The target is replication protein A 70 kDa DNA-binding subunit-like, from Amniota.

Target sequence: MQGENNLKPVLQVINIRAIATGNGPSRYRVLMSDGVNTLSSFMLATQLNSLIEEERLSAHCICQVNRYIVNSLKDGRRVIILMDLDVLKTADVVGANIGNPVPYNEGKGLPTDNRIV

Starting binder: SLDFEEEFERLMRKYRRDYERIAERTGTVQEFLKRIREYAERNMSGEDRRAFDRAFDFYLDYMVEFYDRMQRLRRRRRNQ

Here is the predicted structure of the unmutated complex.
Amino acid sequence: MQGENNLKPVLQVINIRAIATGNGPSRYRVLMSDGVNTLSSFMLATQLNSLIEEERLSAHCICQVNRYIVNSLKDGRRVIILMDLDVLKTADVVGANIGNPVPYNEGKGLPTDNRIV
Amino acid sequence: SLDFEEEFERLMRKYRRDYERIAERTGTVQEFLKRIREYAERNMSGEDRRAFDRAFDFYLDYMVEFYDRMQRLRRRRRNQ
């Protein structure tokens, strides 16, 4: 089996949210879209913080994910750590969300209607 | 107030030799991360295990960078 880093999806940033970190470097959760679904389980590696600080990575921009790590938590949730990104189109150029993406069900096959009601 | 980065760094200092050994013996970062979790289950207890459980997932990128550095050193040794 090839390593997980062979896939290089092209995704849109929908939203970036800072997470409180005390004395450490800033951490960010990133909501991303493939045009059909959004997924909020992304976290930015701190080595990429300069992309946000330099305003290259921001809402609406299009990026290629060159490297990511899938971390499966004990409760079954997945967090995807973004390790290497290329910004392909800046937010200015794109200007809006692409498509009408809806949130993805991270439970992978669990009946969602039973949990909600 | 608890600082999870300080907890992560304390564990890195304490267990560094074993983390290095594991990195030398694994071929992918996913295998490395799996073996680090297994190592913690077998070799950490008390406050160390609780600190690991609180900090590891949040600072996984630091472990990946550690692994990447170790693999770069392995490549340089082979290429010399």
């Amino acid at each position: 089996m090839q390593g997980e880093n062979n896939l290089k999806p092209v995704l849109q940033v929908i939203n970036i949210r800072a997470i409180a970190t005390g004395n450490g470097p800033s951490r960010y959760r990133v909501l991303m879209s493939d045009g059909v679904n959004t997924l909020s389980s992304f976290m930015l590696a701190t080595q990429l913080n300069s992309l946000i600080e330099e305003e290259r990575l921001s809402a609406h921009c299009i990026c290629q994910v060159n490297r990511y790590i899938v971390n499966s938590l004990k409760d079954g949730r997945r967090v995807i750590i973004l390790m290497d990104l290329d910004v392909l189109k800046t937010a200015d150029v794109v200007g809006a969300n692409i498509g009408n993406p809806v949130p993805y069900n991270e439970g992978k096959g669990l009946p969602t209607d039973n949990r909600i009601v | 107030s608890l600082d999870f980065e300080e907890e992560f760094e304390r564990l890195m200092r304490k267990y560094r030799r074993d983390y290095e050994r594991i990195a030398e013996r694994t071929g992918t970062v996913q295998e490395f991360l799996k073996r680090i979790r297994e190592y913690a289950e077998r070799n950490m207890s008390g406050e160390d295990r609780r600190a690991f459980d609180r900090a590891f997932d949040f600072y996984l990128d630091y472990m990946v960078e550690f692994y990447d550095r170790m693999q770069r050193l392995r490549r340089r040794r082979r290429n010399q």

All structures and outcomes here are computer predictions of binding, not measurements.

Q: The starting binder is the first running best. On its third helix, Tyr62 rests against target Thr46, Glu65 against target Gln47, and Asp68 forms a salt bridge with target Arg67. What do Tyr62His, Glu65Asp and Asp68His do?

A: They are predicted to be very damaging, leaving no reliable placement for the binder. Shorter side chains at 62 and 65 and a lost charge at 68 could all contribute.

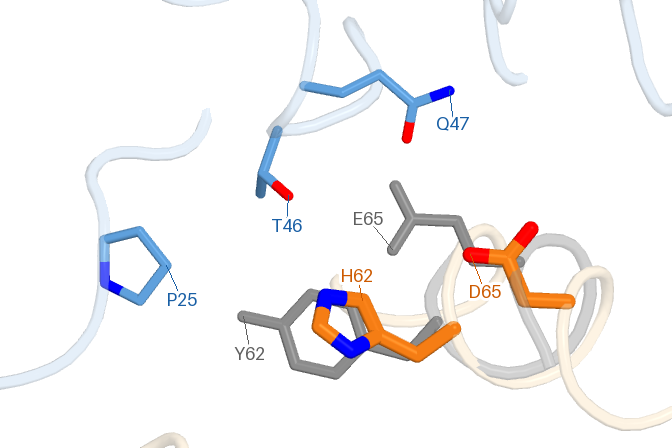
Tyr62His and Glu65Asp near target Thr46 and Gln47, with old side chains gray, new ones orange and target residues blue. The close-ups each come from a single predicted structure, whose polar contacts are dashed; the text goes by what most predictions agree on, which may be fewer bonds.

Q: What about Glu5Asp, Arg37Gln and Phe56Tyr? Binder Glu5 grazes the target's Asn23–Pro25 loop, Arg37 hydrogen-bonds to target Asn71, and Phe56 has no lasting contact.

A: The modelled interface deteriorates sharply. Asp5 settles against target Gly24, but neither Gln37 nor Tyr56 engages the target. Losing the bond to Asn71 may be part of the cost.

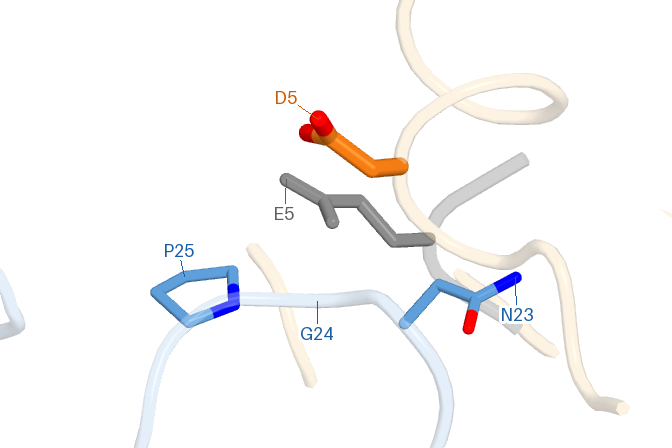
Glu5Asp beside target Asn23, Gly24 and Pro25.

Q: Binder Phe4 makes no regular contact, Gln30 touches target Glu4, and Asp57 hydrogen-bonds to target Asn71 while touching Leu73. How do Phe4Tyr, Gln30Glu and Asp57Val fare?

A: The calculation strongly disfavors them and finds no dependable binding arrangement. Glu30 could be repelled by target Glu4, and valine cannot make aspartate's side-chain hydrogen bond.

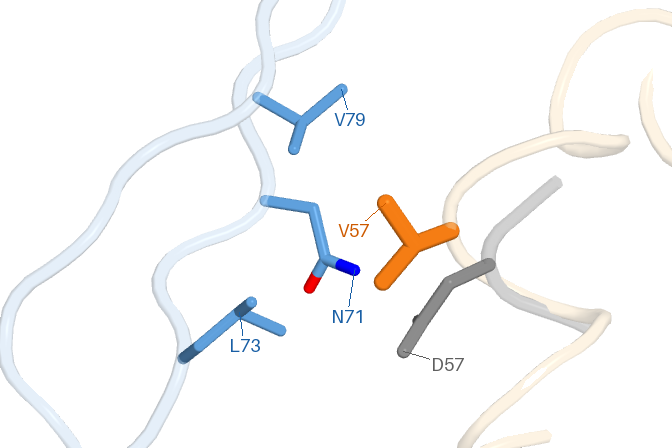
Asp57Val with target Asn71, Leu73 and Val79.

Q: What if Asp57Val, at that same Asn71 and Leu73 site on the target, comes with Glu5Asp by the target loop and Lys34Gln, at a position without stable contact?

A: Predicted affinity is much lower. Val57 keeps target Leu73 but loses Asn71, and Asp5 meets Gly24. Binder Leu60 gains target Ile69 and Ile81, while Phe58 leaves target Thr21 and Arg27 and Glu65 leaves Gln47, suggesting that the third helix sits differently.

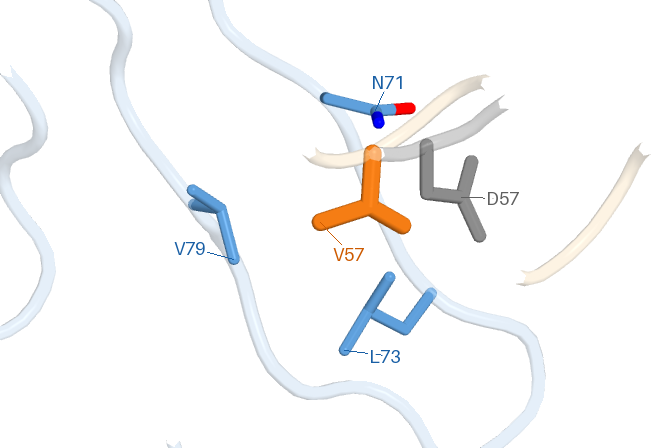
Asp57Val alongside target Asn71, Leu73 and Val79.

Q: Binder Asp61 forms a salt bridge with target Arg27, hydrogen-bonds to the Thr46 backbone and touches Ala45 and Met83. Glu5 skims the target loop, and Leu33 skims target Ile69. What comes of Glu5His, Leu33Glu and Asp61Glu?

A: This variant is far less likely to bind, by the model, and has no well-defined docking position. Glu61 keeps the charge but may be too long for the site, while Glu33 brings an acid near a hydrophobic side chain.

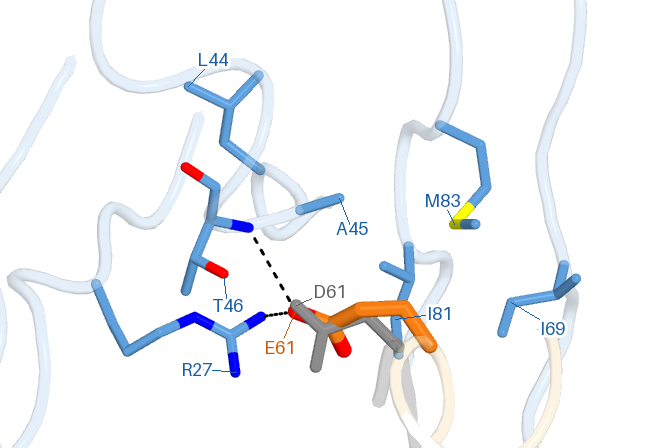
Asp61Glu among target Arg27, Ala45, Thr46 and Met83.

Q: How about Asp3Tyr, Asp61Val and Glu65Ser? The original binder residues respectively brush target Asn23, pair with Arg27 and lie against Gln47.

A: Predicted binding falls steeply, with no trustworthy complex. Valine can supply neither the charge nor the side-chain hydrogen bond of Asp61, a plausible cause among the three changes.

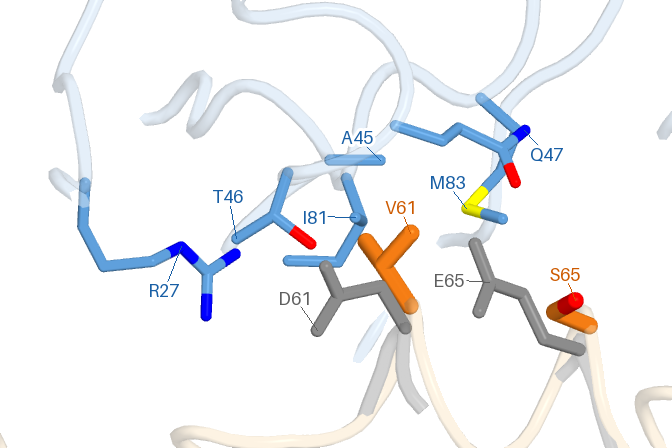
Asp61Val and Glu65Ser, overlaid on the earlier pose, near target Arg27, Thr46 and Gln47.

Q: Binder Arg37 and Leu60 both contact target Asn71, and Asp68 pairs with target Arg67. What happens with Arg37Leu, Leu60Tyr and Asp68Glu?

A: The calculation heavily disfavors the trio and cannot place the binder with certainty. Leu37 has no hydrogen-bonding group, and Tyr60 may crowd the target strand.

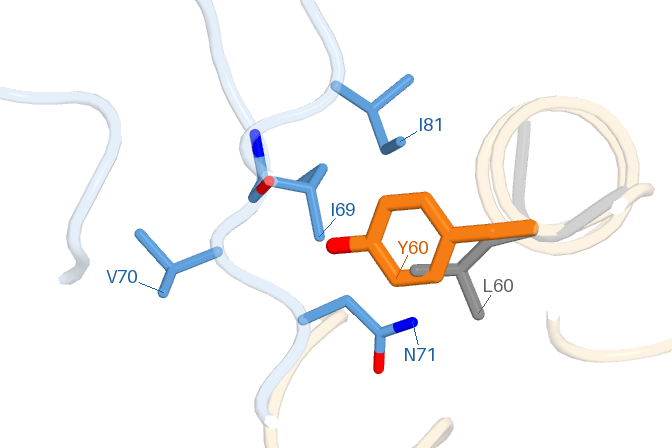
Leu60Tyr, overlaid on the earlier pose, by target Ile69, Asn71 and Ile81.

Q: And Asp3Asn, Arg37Phe and Asp61Asn, which neutralize the binder residues facing target Asn23, Asn71 and Arg27, respectively?

A: They are predicted to be highly damaging, and no convincing pose emerges. Asparagine resembles aspartate in shape but cannot form a salt bridge, and phenylalanine gives up the bond to target Asn71. Either loss could matter.

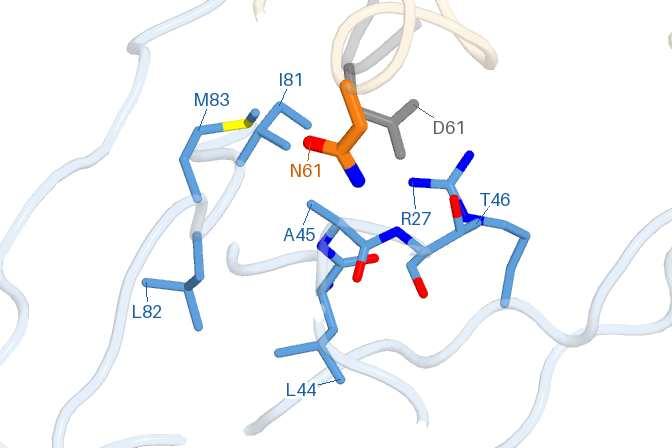
Asp61Asn, overlaid on the earlier pose, near target Arg27, Ala45 and Thr46.

Q: Along the third helix, Asp57 meets target Asn71 and Leu73, Leu60 meets Asn71, and Tyr62 meets Thr46. What follows from Asp57Phe, Leu60Pro and Tyr62Asp?

A: The modelled interface deteriorates badly, leaving the binder's position uncertain. Proline disrupts helical hydrogen bonding, so Pro60 may distort the main binding helix.

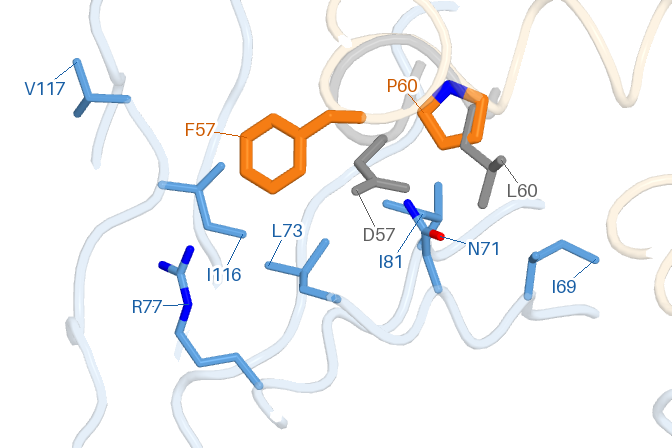
Asp57Phe and Leu60Pro near target Ile69, Asn71, Leu73 and Ile81.

Q: Binder Val64 nestles against target Ile69 and Met83, Val29 just reaches Arg67 and Ile69, and Glu5 borders the target loop. How do Glu5Arg, Val29Ile and Val64Ala compare?

A: Predicted affinity is lower. Ile29 makes firmer contact with target Ile69 and Arg5 stays peripheral, but Ala64 hardly reaches its neighbors, probably leaving a hydrophobic patch underfilled. Binder Arg49 also approaches the like-charged target Lys74.

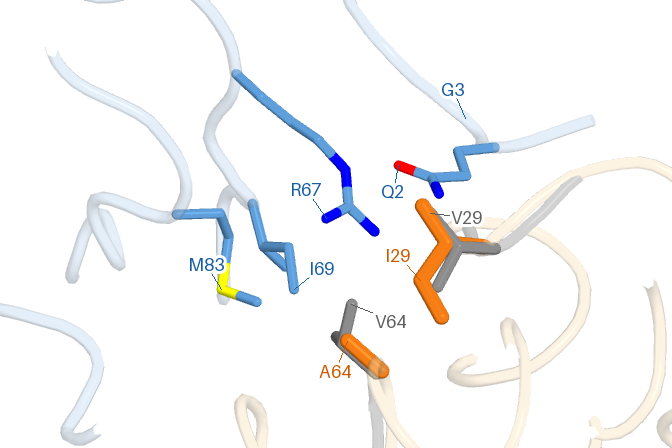
Val64Ala and Val29Ile around target Arg67, Ile69 and Met83.

Q: What do Phe4Tyr, Glu5Asp and Glu65Arg do together? Binder Phe4 lacks a regular partner, Glu5 grazes the target loop, and Glu65 lies against target Gln47.

A: They are predicted to be advantageous, and all three enter the running best. Arg65 keeps the contact with target Gln47 and adds a hydrogen bond, Asp5 rests against Gly24, and Tyr4 remains unengaged. The other two changes appeared in losing variants, so arginine's long, hydrogen-donating side chain is an appealing explanation, though it is not tested alone.

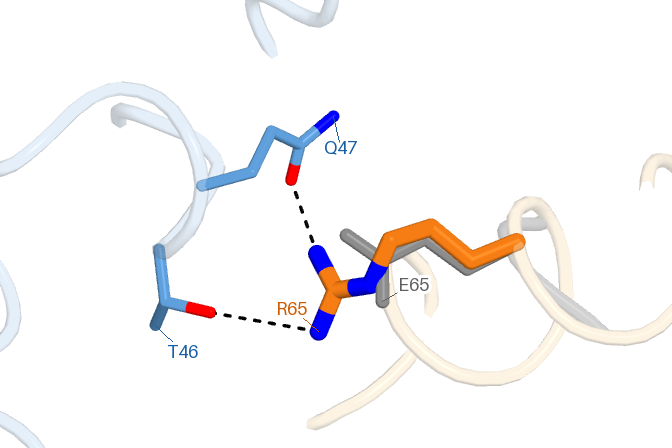
Glu65Arg beside target Thr46 and Gln47.

Q: In this new running best, Asp53 lightly touches target Lys74, Leu60 contacts Asn71, and Asp61 pairs with Arg27. What about Asp53Glu, Leu60Met and Asp61Thr?

A: The model rates binding as much less likely and settles on no clear pose. The first two changes are conservative, which points tentatively to the short, uncharged Thr61.

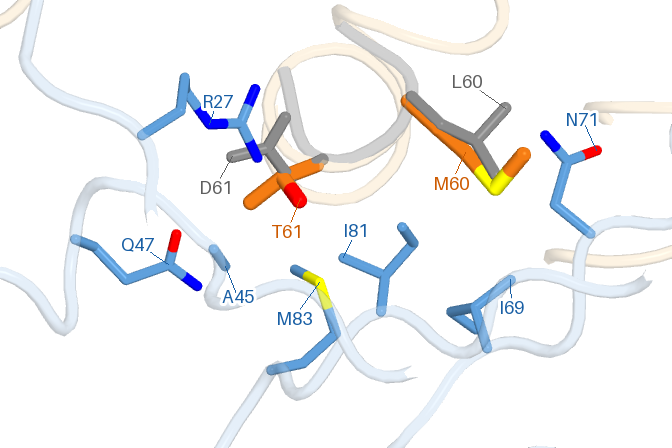
Asp61Thr and Leu60Met, overlaid on the earlier pose, near target Arg27, Asn71 and Ile81.

Q: Binder Val29 now touches target Glu4, Asp57 meets Asn71 and Leu73, and Arg65 bonds to Gln47. Where do Val29Ala, Asp57Val and Arg65Val lead?

A: Predicted affinity drops greatly. Both new valines keep some contact but lose hydrogen bonds, and Ala29 only skims target Arg67 and Ile69. Binder Phe58 again slips from target Thr21 and Arg27, so the harm may spread beyond the changed positions.

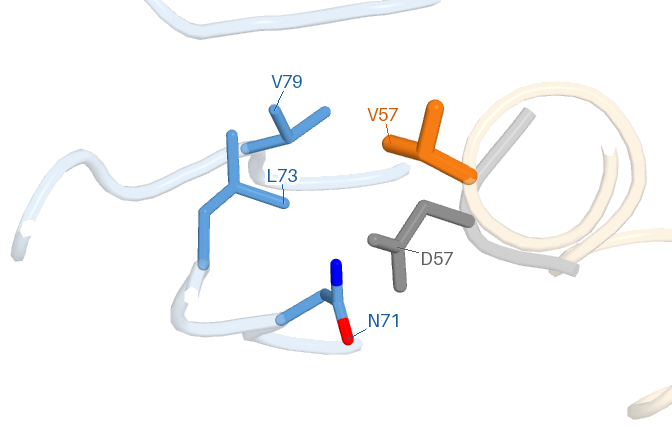
Asp57Val next to target Asn71, Leu73 and Val79.

Q: Binder Arg16 has no lasting target contact, while Arg37 and Asp57 both hydrogen-bond to target Asn71. What is the effect of Arg16Tyr, Arg37Gln and Asp57Val?

A: The modelled interface improves, and all three join the running best. Gln37 bonds to target Asn71 and the Ser72 backbone, Val57 lies against Leu73 and Val79, and Tyr16 stays unengaged. Binder Tyr4 and Asp5 gain backbone hydrogen bonds with target Thr21, although Phe58 loses side-chain contact with target Arg27 and Tyr62 leaves Thr46.

Arg37Gln and Asp57Val each featured in losing variants, so context seems to matter. Perhaps glutamine satisfies target Asn71 while valine covers the hydrophobic surface beside it.

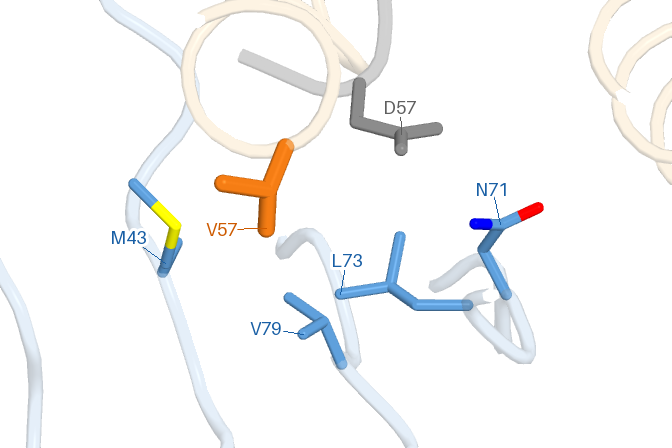
Asp57Val amid target Met43, Asn71, Leu73 and Val79.

Q: Binder Thr28 touches target Gly3, Arg49 sits near the like-charged Lys74, and Asp61 bonds to Arg27 and Thr46. How do Thr28Asn, Arg49Gln and Asp61Leu fare?

A: They are strongly disfavored by the calculation. The binder adopts a different pose, with Leu61 against target Ser41, Arg78 and Ile80, and Asn28 and Gln49 out of regular contact. Any relief from charge repulsion is apparently outweighed, most plausibly by losing the aspartate anchor.

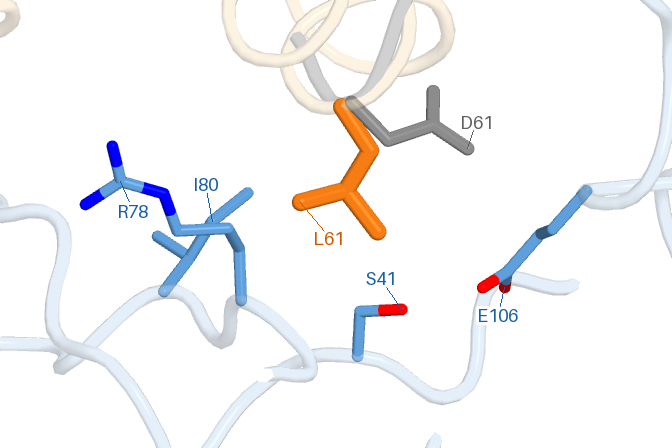
Asp61Leu, with the old binder overlaid on the new pose, near target Ser41, Arg78 and Ile80.

Q: What of Gln37Glu, Phe56Tyr and Arg65Glu? Binder Gln37 bonds to target Asn71 and Ser72, Phe56 brushes Asn71 and Leu73, and Arg65 bonds to Gln47.

A: Predicted affinity is far lower. Glu37 and Tyr56 scarcely reach target Asn71, Glu65 disengages, and binder Val29 and Gln30 lose target Ile69. Unlike glutamine and arginine, a charged glutamate cannot donate side-chain hydrogen bonds, which may explain the losses.

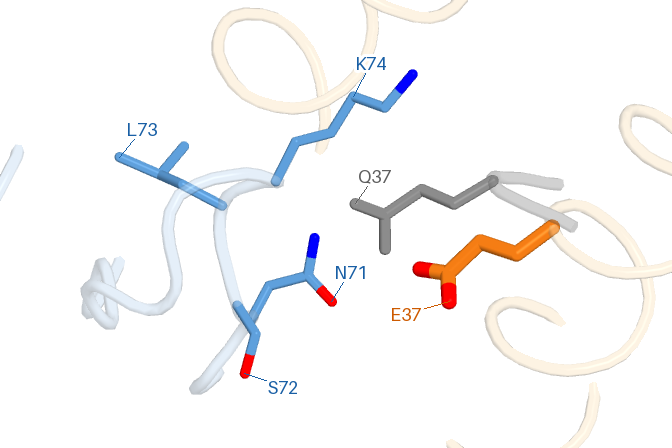
Gln37Glu by target Asn71, Ser72, Leu73 and Lys74.

Q: Binder Asp5 bonds to the backbone of target Thr21, Asn23 and Gly24, Phe56 skims Asn71 and Leu73, and Tyr59 leans on Arg27. What do Asp5Glu, Phe56His and Tyr59Phe bring?

A: The modelled interface deteriorates. Phe59 keeps target Arg27, but the longer Glu5 loses the Asn23 bond, perhaps fitting the loop less neatly. His56 drifts out of contact, and nearby binder Gln37 loses its hydrogen bonds while Val57 leaves target Leu73.

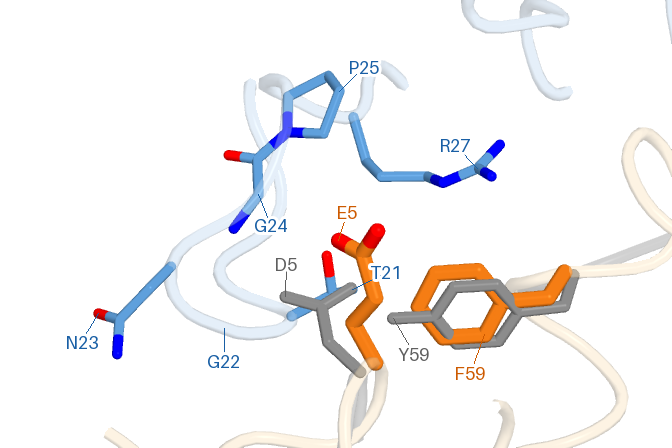
Asp5Glu and Tyr59Phe along target Thr21–Pro25 and Arg27.

Q: Binder Gln37 bonds to target Asn71 and Ser72, Asp53 forms a salt bridge with Lys74, and Arg65 bonds to Gln47. What happens with Gln37Ile, Asp53Gln and Arg65Ser?

A: The variant is far less likely to bind, by the model, and has no reliable pose. Stripping polar interactions from separate parts of the interface is probably too much at once.

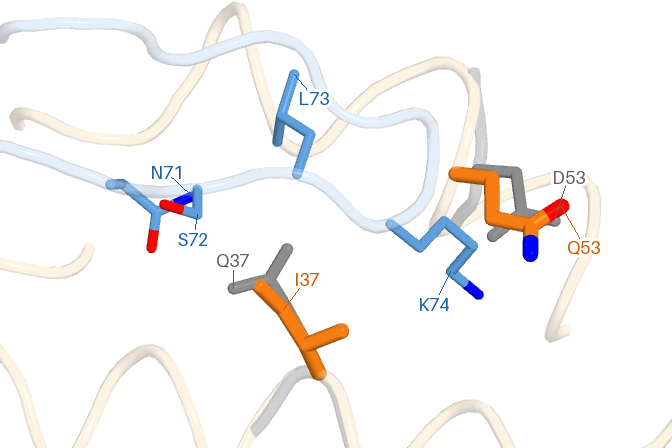
Gln37Ile and Asp53Gln, overlaid on the earlier pose, near target Asn71, Ser72 and Lys74.

The best design overall carries Phe4Tyr, Glu5Asp, Arg16Tyr, Arg37Gln, Asp57Val and Glu65Arg. Its modelled interface is confident, and its predicted binding is far better than the starting binder's.

Final binder: SLDYDEEFERLMRKYYRDYERIAERTGTVQEFLKRIQEYAERNMSGEDRRAFDRAFVFYLDYMVRFYDRMQRLRRRRRNQ

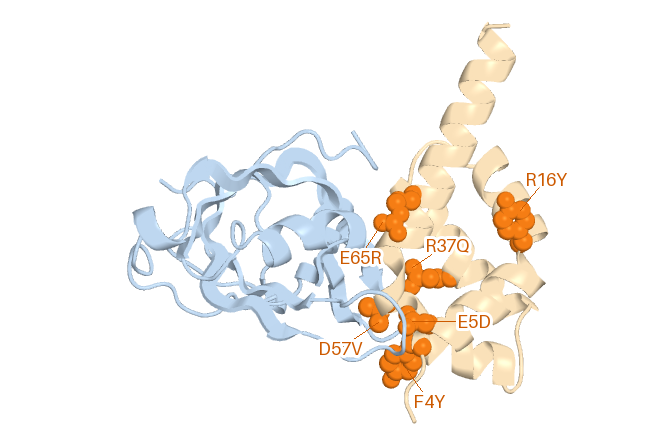
The final complex, with the target pale blue, the binder pale orange and side chains that differ from the start as orange spheres.

The predictions favor keeping binder Asp61 against target Arg27 and Thr46, since every variant replacing it fares much worse. Around it, they favor hydrophobic side chains: Phe58 against target Ile19 and Met43, Leu60 against Val79 and Ile81, and Val64 against Ile69 and Met83. Val57 suits target Leu73 and Val79, but succeeds only in the variant that also has Gln37 bonding to Asn71 and Ser72.

At the edges, the favored design has Tyr4 and a short, acidic Asp5 along the target's Thr21–Gly24 loop, a long hydrogen-bond donor at 65 for target Gln47, and aspartates at 53 and 68 for target Lys74 and Arg67. The calculations argue against acidic or hydrophobic residues at 37, short side chains at 65, alanine at 64 and proline in the third helix. Because changes always come in groups, these preferences for individual positions remain inferences.